# Shaping a minibinder against an archaeal cofactor biosynthesis protein

Target sequence: MGSVIMTCKGEFIVSYDEADELVVYDMDVKKIVYRLRKPQNPLLLEDVLEGLDPWVIVSEYISPEVSEVLRDMGVKIELTKKREVREFVAEVFA

Starting binder: EEEEEEEETEERLRRRYRRRRGRGRRRYRRRRRENERRALPVLRDYIRERRAAGASIAKLLKLFNFFYRVFATEENVPEYVAIGEEILALA

This is the structural model for those sequences.
Amino acid sequence: MGSVIMTCKGEFIVSYDEADELVVYDMDVKKIVYRLRKPQNPLLLEDVLEGLDPWVIVSEYISPEVSEVLRDMGVKIELTKKREVREFVAEVFA
Amino acid sequence: EEEEEEEETEERLRRRYRRRRGRGRRRYRRRRRENERRALPVLRDYIRERRAAGASIAKLLKLFNFFYRVFATEENVPEYVAIGEEILALA
């Protein structure tokens, strides 16, 4: 089913550019199920997220260039302030 | 060398992306629309499960607001309004 992708560094949701991980929350399992290394080249995003059914990416900021790649994958973009991953997940999905 | 190999790989990825974008653009638009439609039953299921688990109305509204911000369109707003009214009626 659909998943929520968060661009993260350590325990925080940060901008796409600052992030080194993609944290995957699965809306069927209702848990964080993966912590993936962010690809250096955004054109690899579709390959990295293959099979995960990404519906939305949550980030502090995503450049227009990366935003276009995500939209071409059918992925929605939701912006948030820098905040802890656990706090965001607990607030929205817990 | 590693730098040359990296540049050749990136060029291949850009060519693949351009081909996929040119051939699959209608497929991506269709997938997006399908996900927007599917989001409603997913939200209803999630609300039902969270309510059964004892989630407060405030918690249900935060979940609802996330789905609304992300997936609402001009066409499905009435359906989201109905869900929001159902949550508020739990008060």
């Amino acid at each position: 089913m659909g998943s929520v992708i968060m661009t993260c560094k350590g325990e925080f949701i940060v901008s796409y550019d600052e992030a080194d991980e993609l944290v995957v929350y699965d809306m069927d399992v209702k848990k964080i199920v993966y912590r993936l290394r962010k690809p250096q080249n955004p054109l690899l995003l579709e390959d990295v997220l293959e099979g995960l059914d990404p519906w939305v990416i949550v980030s502090e900021y995503i450049s227009p260039e990366v935003s276009e790649v995500l939209r071409d994958m059918g992925v929605k973009i939701e912006l948030t302030k820098k905040r802890e991953v656990r706090e965001f997940v607990a607030e929205v999905f817990a | 060398e590693e730098e040359e190999e990296e540049e050749e790989t990136e060029e291949r990825l850009r060519r693949r992306y351009r081909r996929r974008r040119g051939r699959g653009r209608r497929r991506y638009r269709r997938r997006r629309r399908e996900n927007e439609r599917r989001a409603l039953p997913v939200l209803r299921d999630y609300i039902r499960e969270r309510r059964a688990a004892g989630a407060s109305i405030a918690k249900l509204l935060k979940l609802f607001n996330f789905f609304y911000r992300v997936f609402a369109t001009e066409e499905n707003v009435p359906e989201y309004v109905a869900i929001g009214e159902e949550i508020l009626a739990l008060a």

The target is a dinitrogenase iron-molybdenum cofactor biosynthesis domain-containing protein from a Desulfurococcaceae archaeon. Its site includes helices bearing Leu43, Leu44, Glu68 and Asp72, strands carrying Val56, Val58, Lys76 and Glu78, a loop with Trp55, and a C-terminal helix with Phe88, Val92 and Phe93. Our 91-residue minibinder meets it with two helices.

All structures and binding effects here are computed, not measured, and may be mistaken. Each variant is built on the running best and compared with it.

## Along the binder's two helices

What does E5P do to the interaction? Binder Glu5 has no lasting contact with the target. Nothing notable is predicted, and the swap is left behind. Proline makes no steady contact either, which probably explains the indifference.

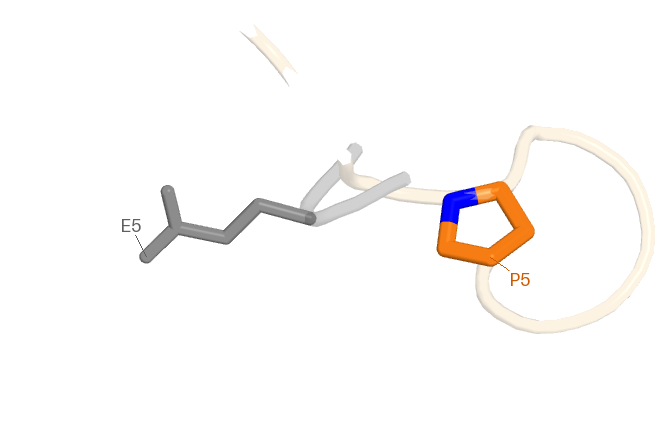
E5P, with the old binder overlaid on the new pose, the old side chain gray and the new orange; target residues, blue elsewhere, are too distant to appear. Dashes in these pictures mark polar contacts in a single prediction; the text follows the consensus of the predictions, so the two can differ.

Does binding survive L13F/F66H intact? Binder Leu13 rests on the target's Leu44, while Phe66 nestles among the target's Val4, Val56, Val58, Glu78, Phe88, Val92 and Phe93. No, predicted binding weakens drastically. No reliable bound structure emerges. Polar histidine may suit that greasy patch poorly, though either swap could be responsible.

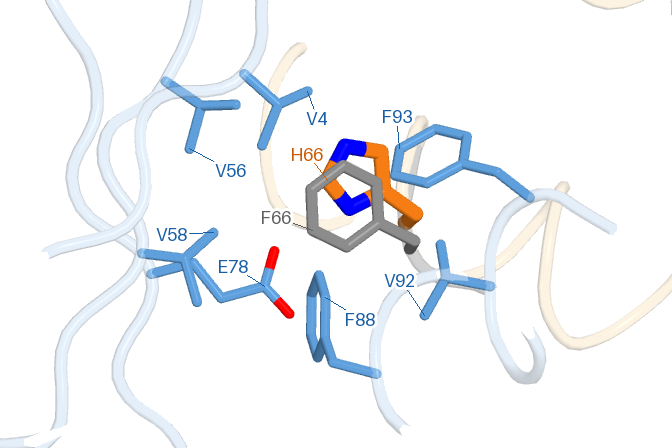
F66H among the target's Val56, Val58, Phe88, Val92 and Phe93.

Could R32E/Y46M cost the binder some grip? Binder Arg32 lies against the target's Lys76, positive beside positive. Tyr46 hydrogen-bonds to the target's Tyr25 and touches its Met27, Lys30 and Phe93. No, the predicted grip tightens, making this the running best. Glu32 forms a salt bridge with that lysine, while Met46 keeps only the Phe93 contact. Turning repulsion into attraction is a plausible reason, but the swaps arrive together, so neither gets sole credit.

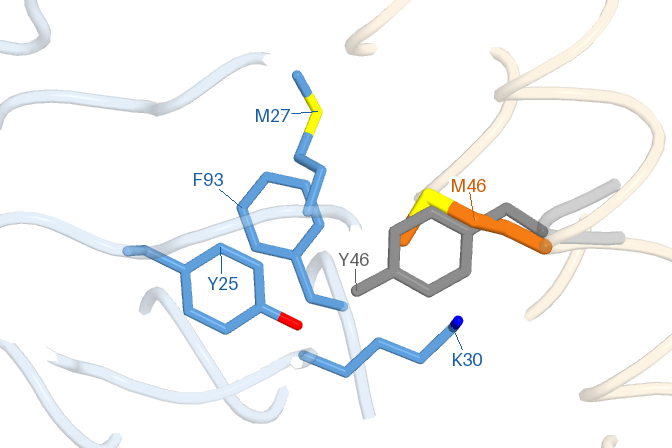
Y46M beside the target's Tyr25, Met27, Lys30 and Phe93.

With E2W/F66M, is binding tightened or loosened? Binder Glu2 has no steady partner, and Phe66 occupies the hydrophobic patch. Loosened, in the model, so we drop the pair. Trp2 finds no partner, and Met66 misses the target's Val4, Val58 and Phe88. A flexible chain probably fills the space less well than a ring, though the tryptophan's effect cannot be separated out.

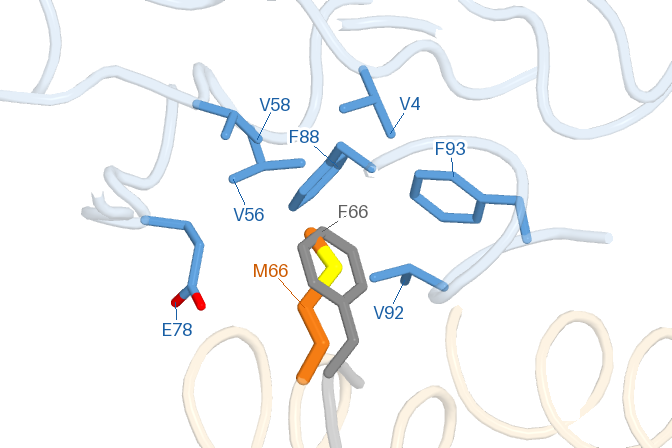
F66M with the target's Val4, Val58, Phe88, Val92 and Phe93.

## The target's C-terminal helix and neighboring strands

What does L63M do to the interaction? Binder Leu63 leans on the target's Phe93. It tightens the predicted interaction and joins the running best. Met63 touches the target's Val92 as well as Phe93. Its longer reach seems to outweigh a few contacts lost elsewhere.

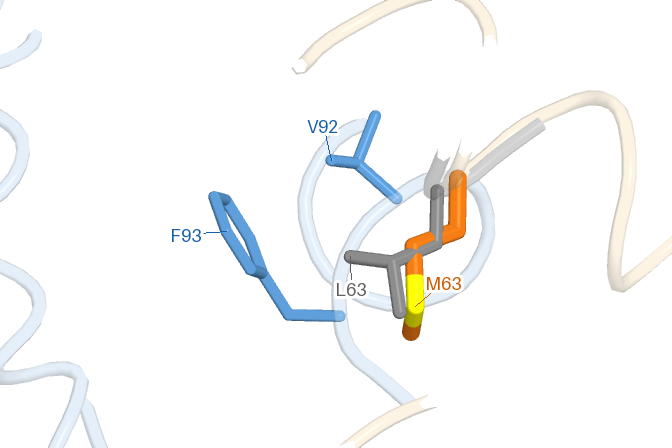
L63M next to the target's Val92 and Phe93.

Does binding survive E32W intact? Binder Glu32 lies against the target's Lys76 and pairs with its charge. No, computed binding weakens, and glutamate stays. Tryptophan still touches the lysine but cannot form the salt bridge, suggesting that bulk is no substitute for charge here.

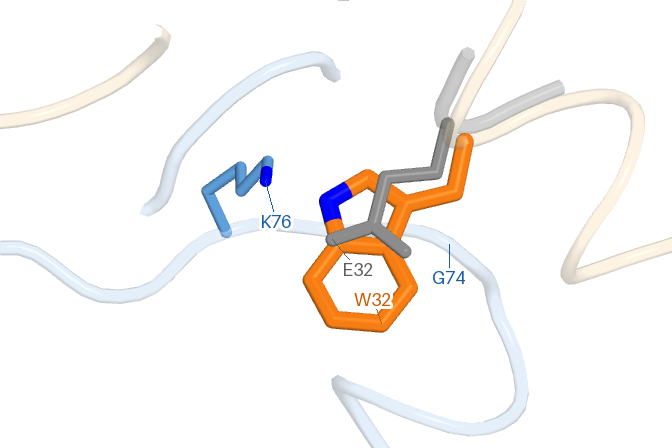
E32W near the target's Gly74 and Lys76.

Could F66R cost the binder some grip? Binder Phe66 now contacts the target's Val58, Glu78, Phe88, Val92 and Phe93. Yes, the predicted grip loosens sharply, and the swap is rejected. The model finds no convincing way to seat the binder. Even with the target's Glu78 nearby, burying a charge among hydrophobic side chains is probably too costly.

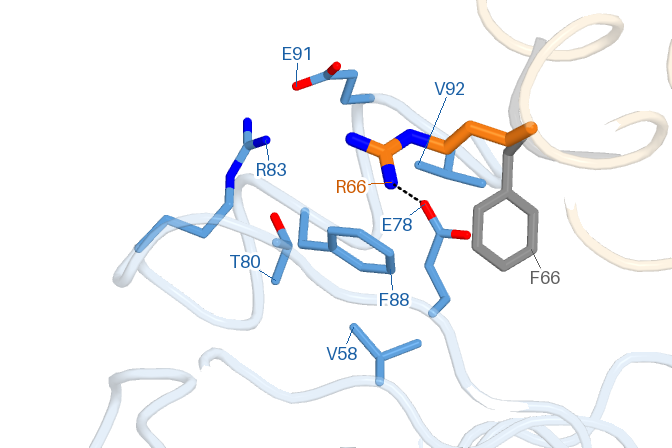
F66R with the target's Val58, Glu78, Phe88, Glu91 and Val92.

With K62Y, is binding tightened or loosened? Binder Lys62 rests against the target's Glu91. Loosened, by the look of the prediction, so lysine stays. Tyrosine hydrogen-bonds to the target's Arg83 and Glu91 and touches its Val92. These added contacts do not explain the decline.

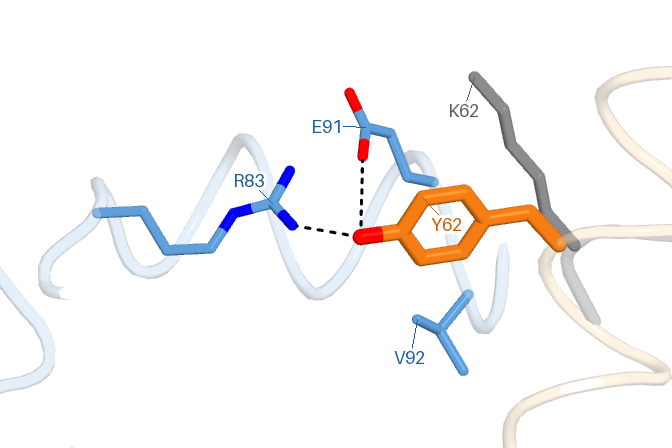
K62Y beside the target's Arg83, Glu91 and Val92.

What does R50L/K62R do to the interaction? Binder Arg50 hydrogen-bonds to the backbone of the target's Phe93 and Ala94, while Lys62 touches the target's Glu91. It loosens the modelled interaction, and neither swap is kept. Arg62 preserves its contact, but Leu50 can only rest against Ala94. The lost hydrogen bonds are a likely cause, though neither swap is tested alone.

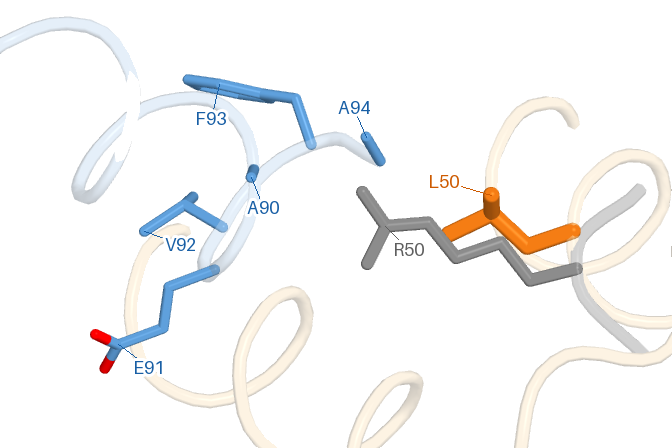
R50L alongside the target's Ala90 through Ala94.

## In and around the central interface

Does binding survive L40V intact? Binder Leu40 has no persistent contact with the target. Yes, and it is predicted to improve, so Val40 enters the running best. Valine has no steady partner either. Elsewhere, binder Glu32 gains contact with the target's Gly74, Phe71 reaches its Val56, and Lys59 hydrogen-bonds to its Glu91 backbone. The helices may settle differently, but any such effect is indirect.

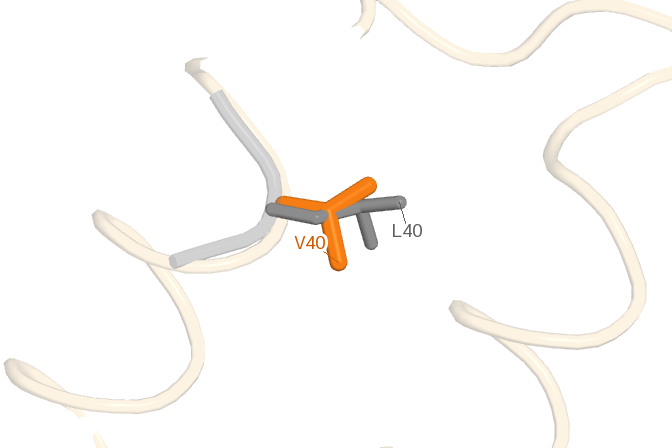
L40V, with no target residue near enough to be drawn.

Could R50E/F66S cost the binder some grip? Binder Arg50 hydrogen-bonds to the target's Phe93 backbone, and Phe66 covers the hydrophobic patch. Yes, the computed grip is far looser, and we discard both. Glu50 loses the backbone bond. Ser66 hydrogen-bonds to the target's Glu91 but gives up its Val58, Glu78, Phe88 and Phe93, and the salt bridge from binder Glu32 also disappears. Serine is probably too small and polar, though both swaps may contribute.

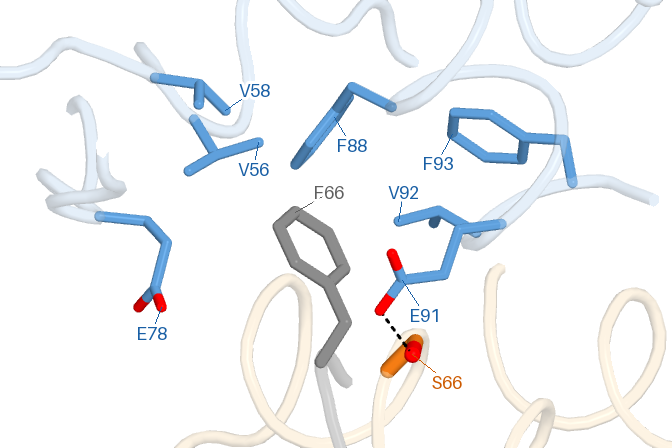
F66S among the target's Val58, Phe88, Glu91, Val92 and Phe93.

With F66Y, is binding tightened or loosened? Binder Phe66 presses into the same cluster around the target's Val58, Phe88 and Phe93. Greatly loosened, according to the model, so phenylalanine remains. Tyrosine holds on to the target's Glu78, Phe88 and Val92 but loses Val58 and Phe93. Apparently even an added hydroxyl fits badly in this snug, nonpolar space.

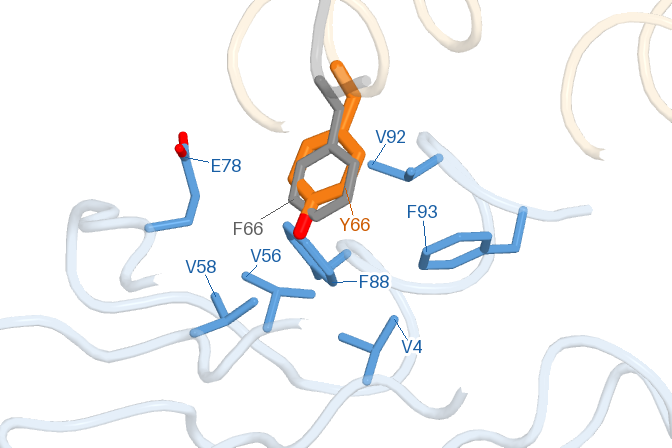
F66Y with the target's Val58, Glu78, Phe88, Val92 and Phe93.

## From the target's Asn41 to its Glu78

What does E10D do to the interaction? Binder Glu10 hydrogen-bonds to the target's Asn41. The predicted interaction holds about level, and the running best is unchanged. Aspartate makes the same bond, so the shorter acid seems to reach well enough.

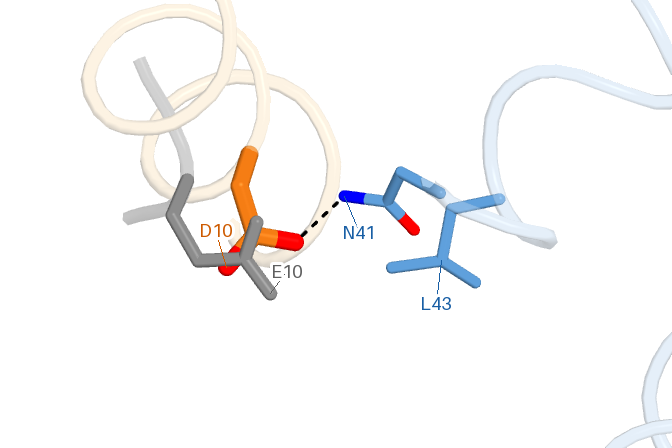
E10D near the target's Asn41 and Leu43.

Does binding survive F71K intact? Binder Phe71 lies against the target's Trp55, Val56 and Lys76. No, modelled binding weakens severely, and the swap is dropped. Lys71 retains only the Trp55 contact. It likely sacrifices hydrophobic cover while bringing an unwelcome positive charge near the target's Lys76.

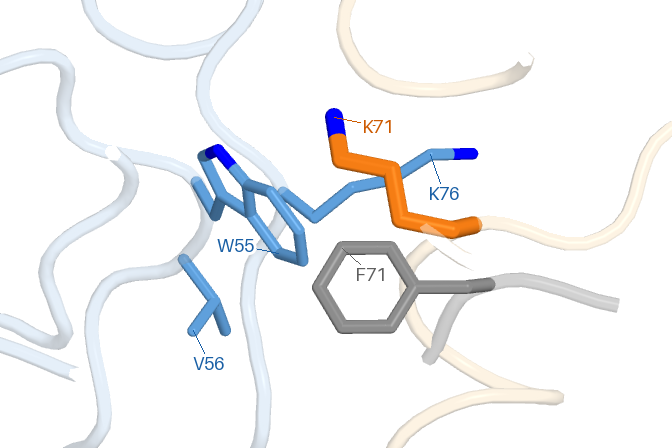
F71K beside the target's Trp55, Val56 and Lys76.

Could L13A cost the binder some grip? Binder Leu13 now touches both Leu43 and Leu44 of the target. Yes, the grip is expected to loosen, so leucine stays. Alanine reaches only Leu43, and its methyl group is presumably too short to cover the pair.

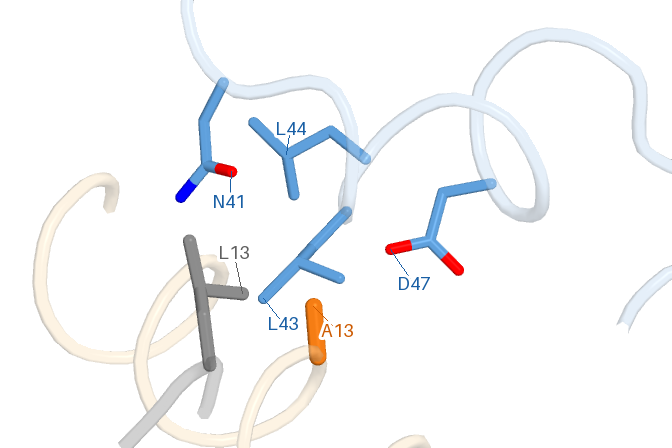
L13A with the target's Asn41, Leu43, Leu44 and Asp47.

With R21I, is binding tightened or loosened? Binder Arg21 forms salt bridges with the target's Glu68 and Asp72. Loosened, the prediction suggests, and we keep arginine. Isoleucine still touches Asp72 but loses both bridges, which points to a need for positive charge opposite these acids.

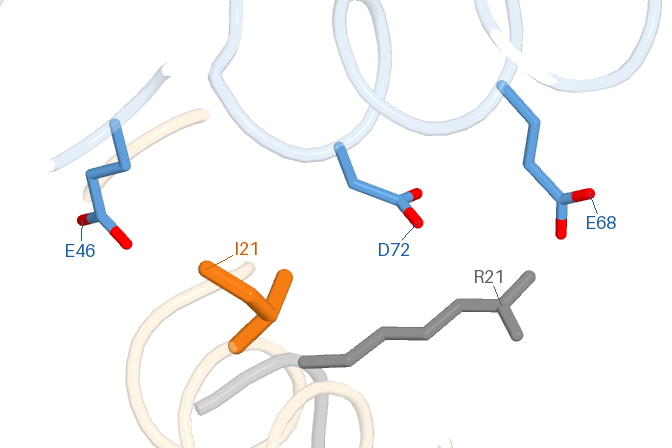
R21I facing the target's Glu46, Glu68 and Asp72.

What does E32L do to the interaction? Binder Glu32 touches the target's Gly74 and forms a salt bridge with its Lys76. It loosens the computed interaction and is set aside. Leucine keeps a nonpolar contact with the lysine but loses Gly74 and the bridge. As with tryptophan, the missing negative charge looks responsible.

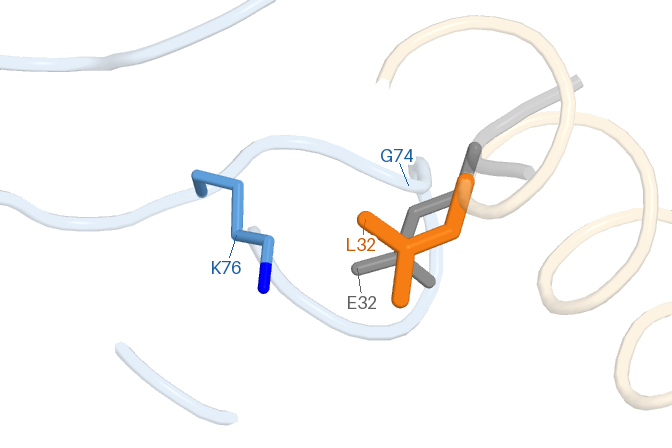
E32L near the target's Gly74 and Lys76.

Does binding survive R69N intact? Binder Arg69 makes a salt bridge with the target's Glu78. Yes, predicted binding is about the same, and with no clear gain arginine stays. Asparagine only grazes Glu78, so this bridge appears to contribute little.

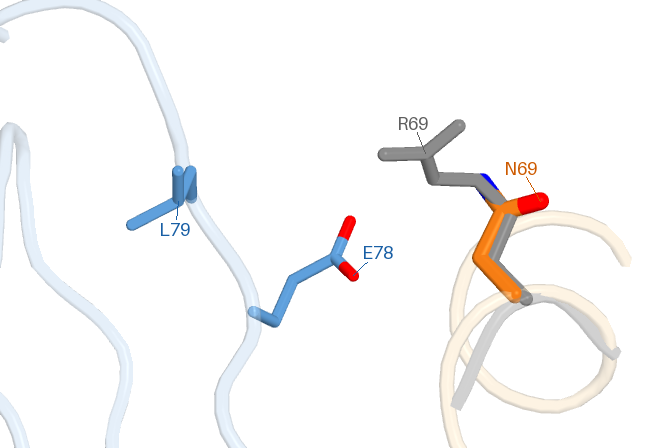
R69N beside the target's Glu78 and Leu79.

## What this target wants

The best design carries R32E/L40V/Y46M/L63M. It is predicted to bind far better than the starting binder, with a confidently modelled interface.

Its sequence: EEEEEEEETEERLRRRYRRRRGRGRRRYRRRERENERRAVPVLRDMIRERRAAGASIAKLLKMFNFFYRVFATEENVPEYVAIGEEILALA

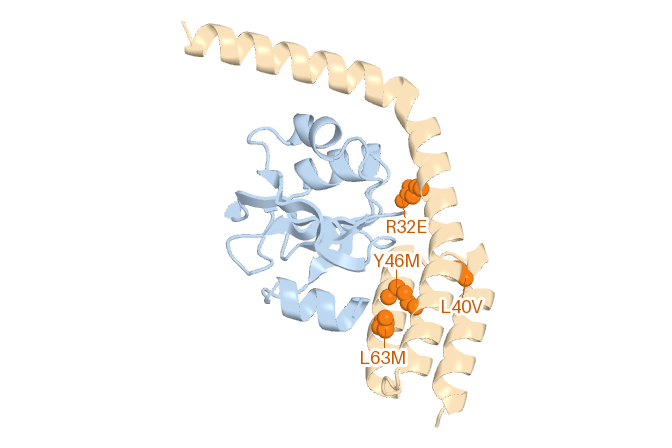
The whole final complex, with the target pale blue, the binder pale orange and the changed side chains as orange spheres.

The predictions favor a hydrophobic core anchored by binder Phe66, against the target's Val58, Phe88, Val92 and Phe93, and by Phe71, against its Trp55 and Val56. Methionine at binder position 63 extends that packing, and leucine at 13 covers the target's Leu43 and Leu44. Valine at 40 seems to help indirectly, while Met46 is supported only as part of a pair.

Around the core, they favor matched charges: an acid at binder position 32 for the target's Lys76, and arginine at 21 for its Glu68 and Asp72. Binder Arg50 and Lys62 are best left as they are, whereas positions 5, 10 and 69 tolerate the swaps tried.

Above all, the predictions argue against polar or charged groups at binder positions 66 and 71, even tyrosine's hydroxyl at 66. They also discourage shrinking position 13 to alanine or trading the salt bridges at 21 and 32 for hydrophobic bulk.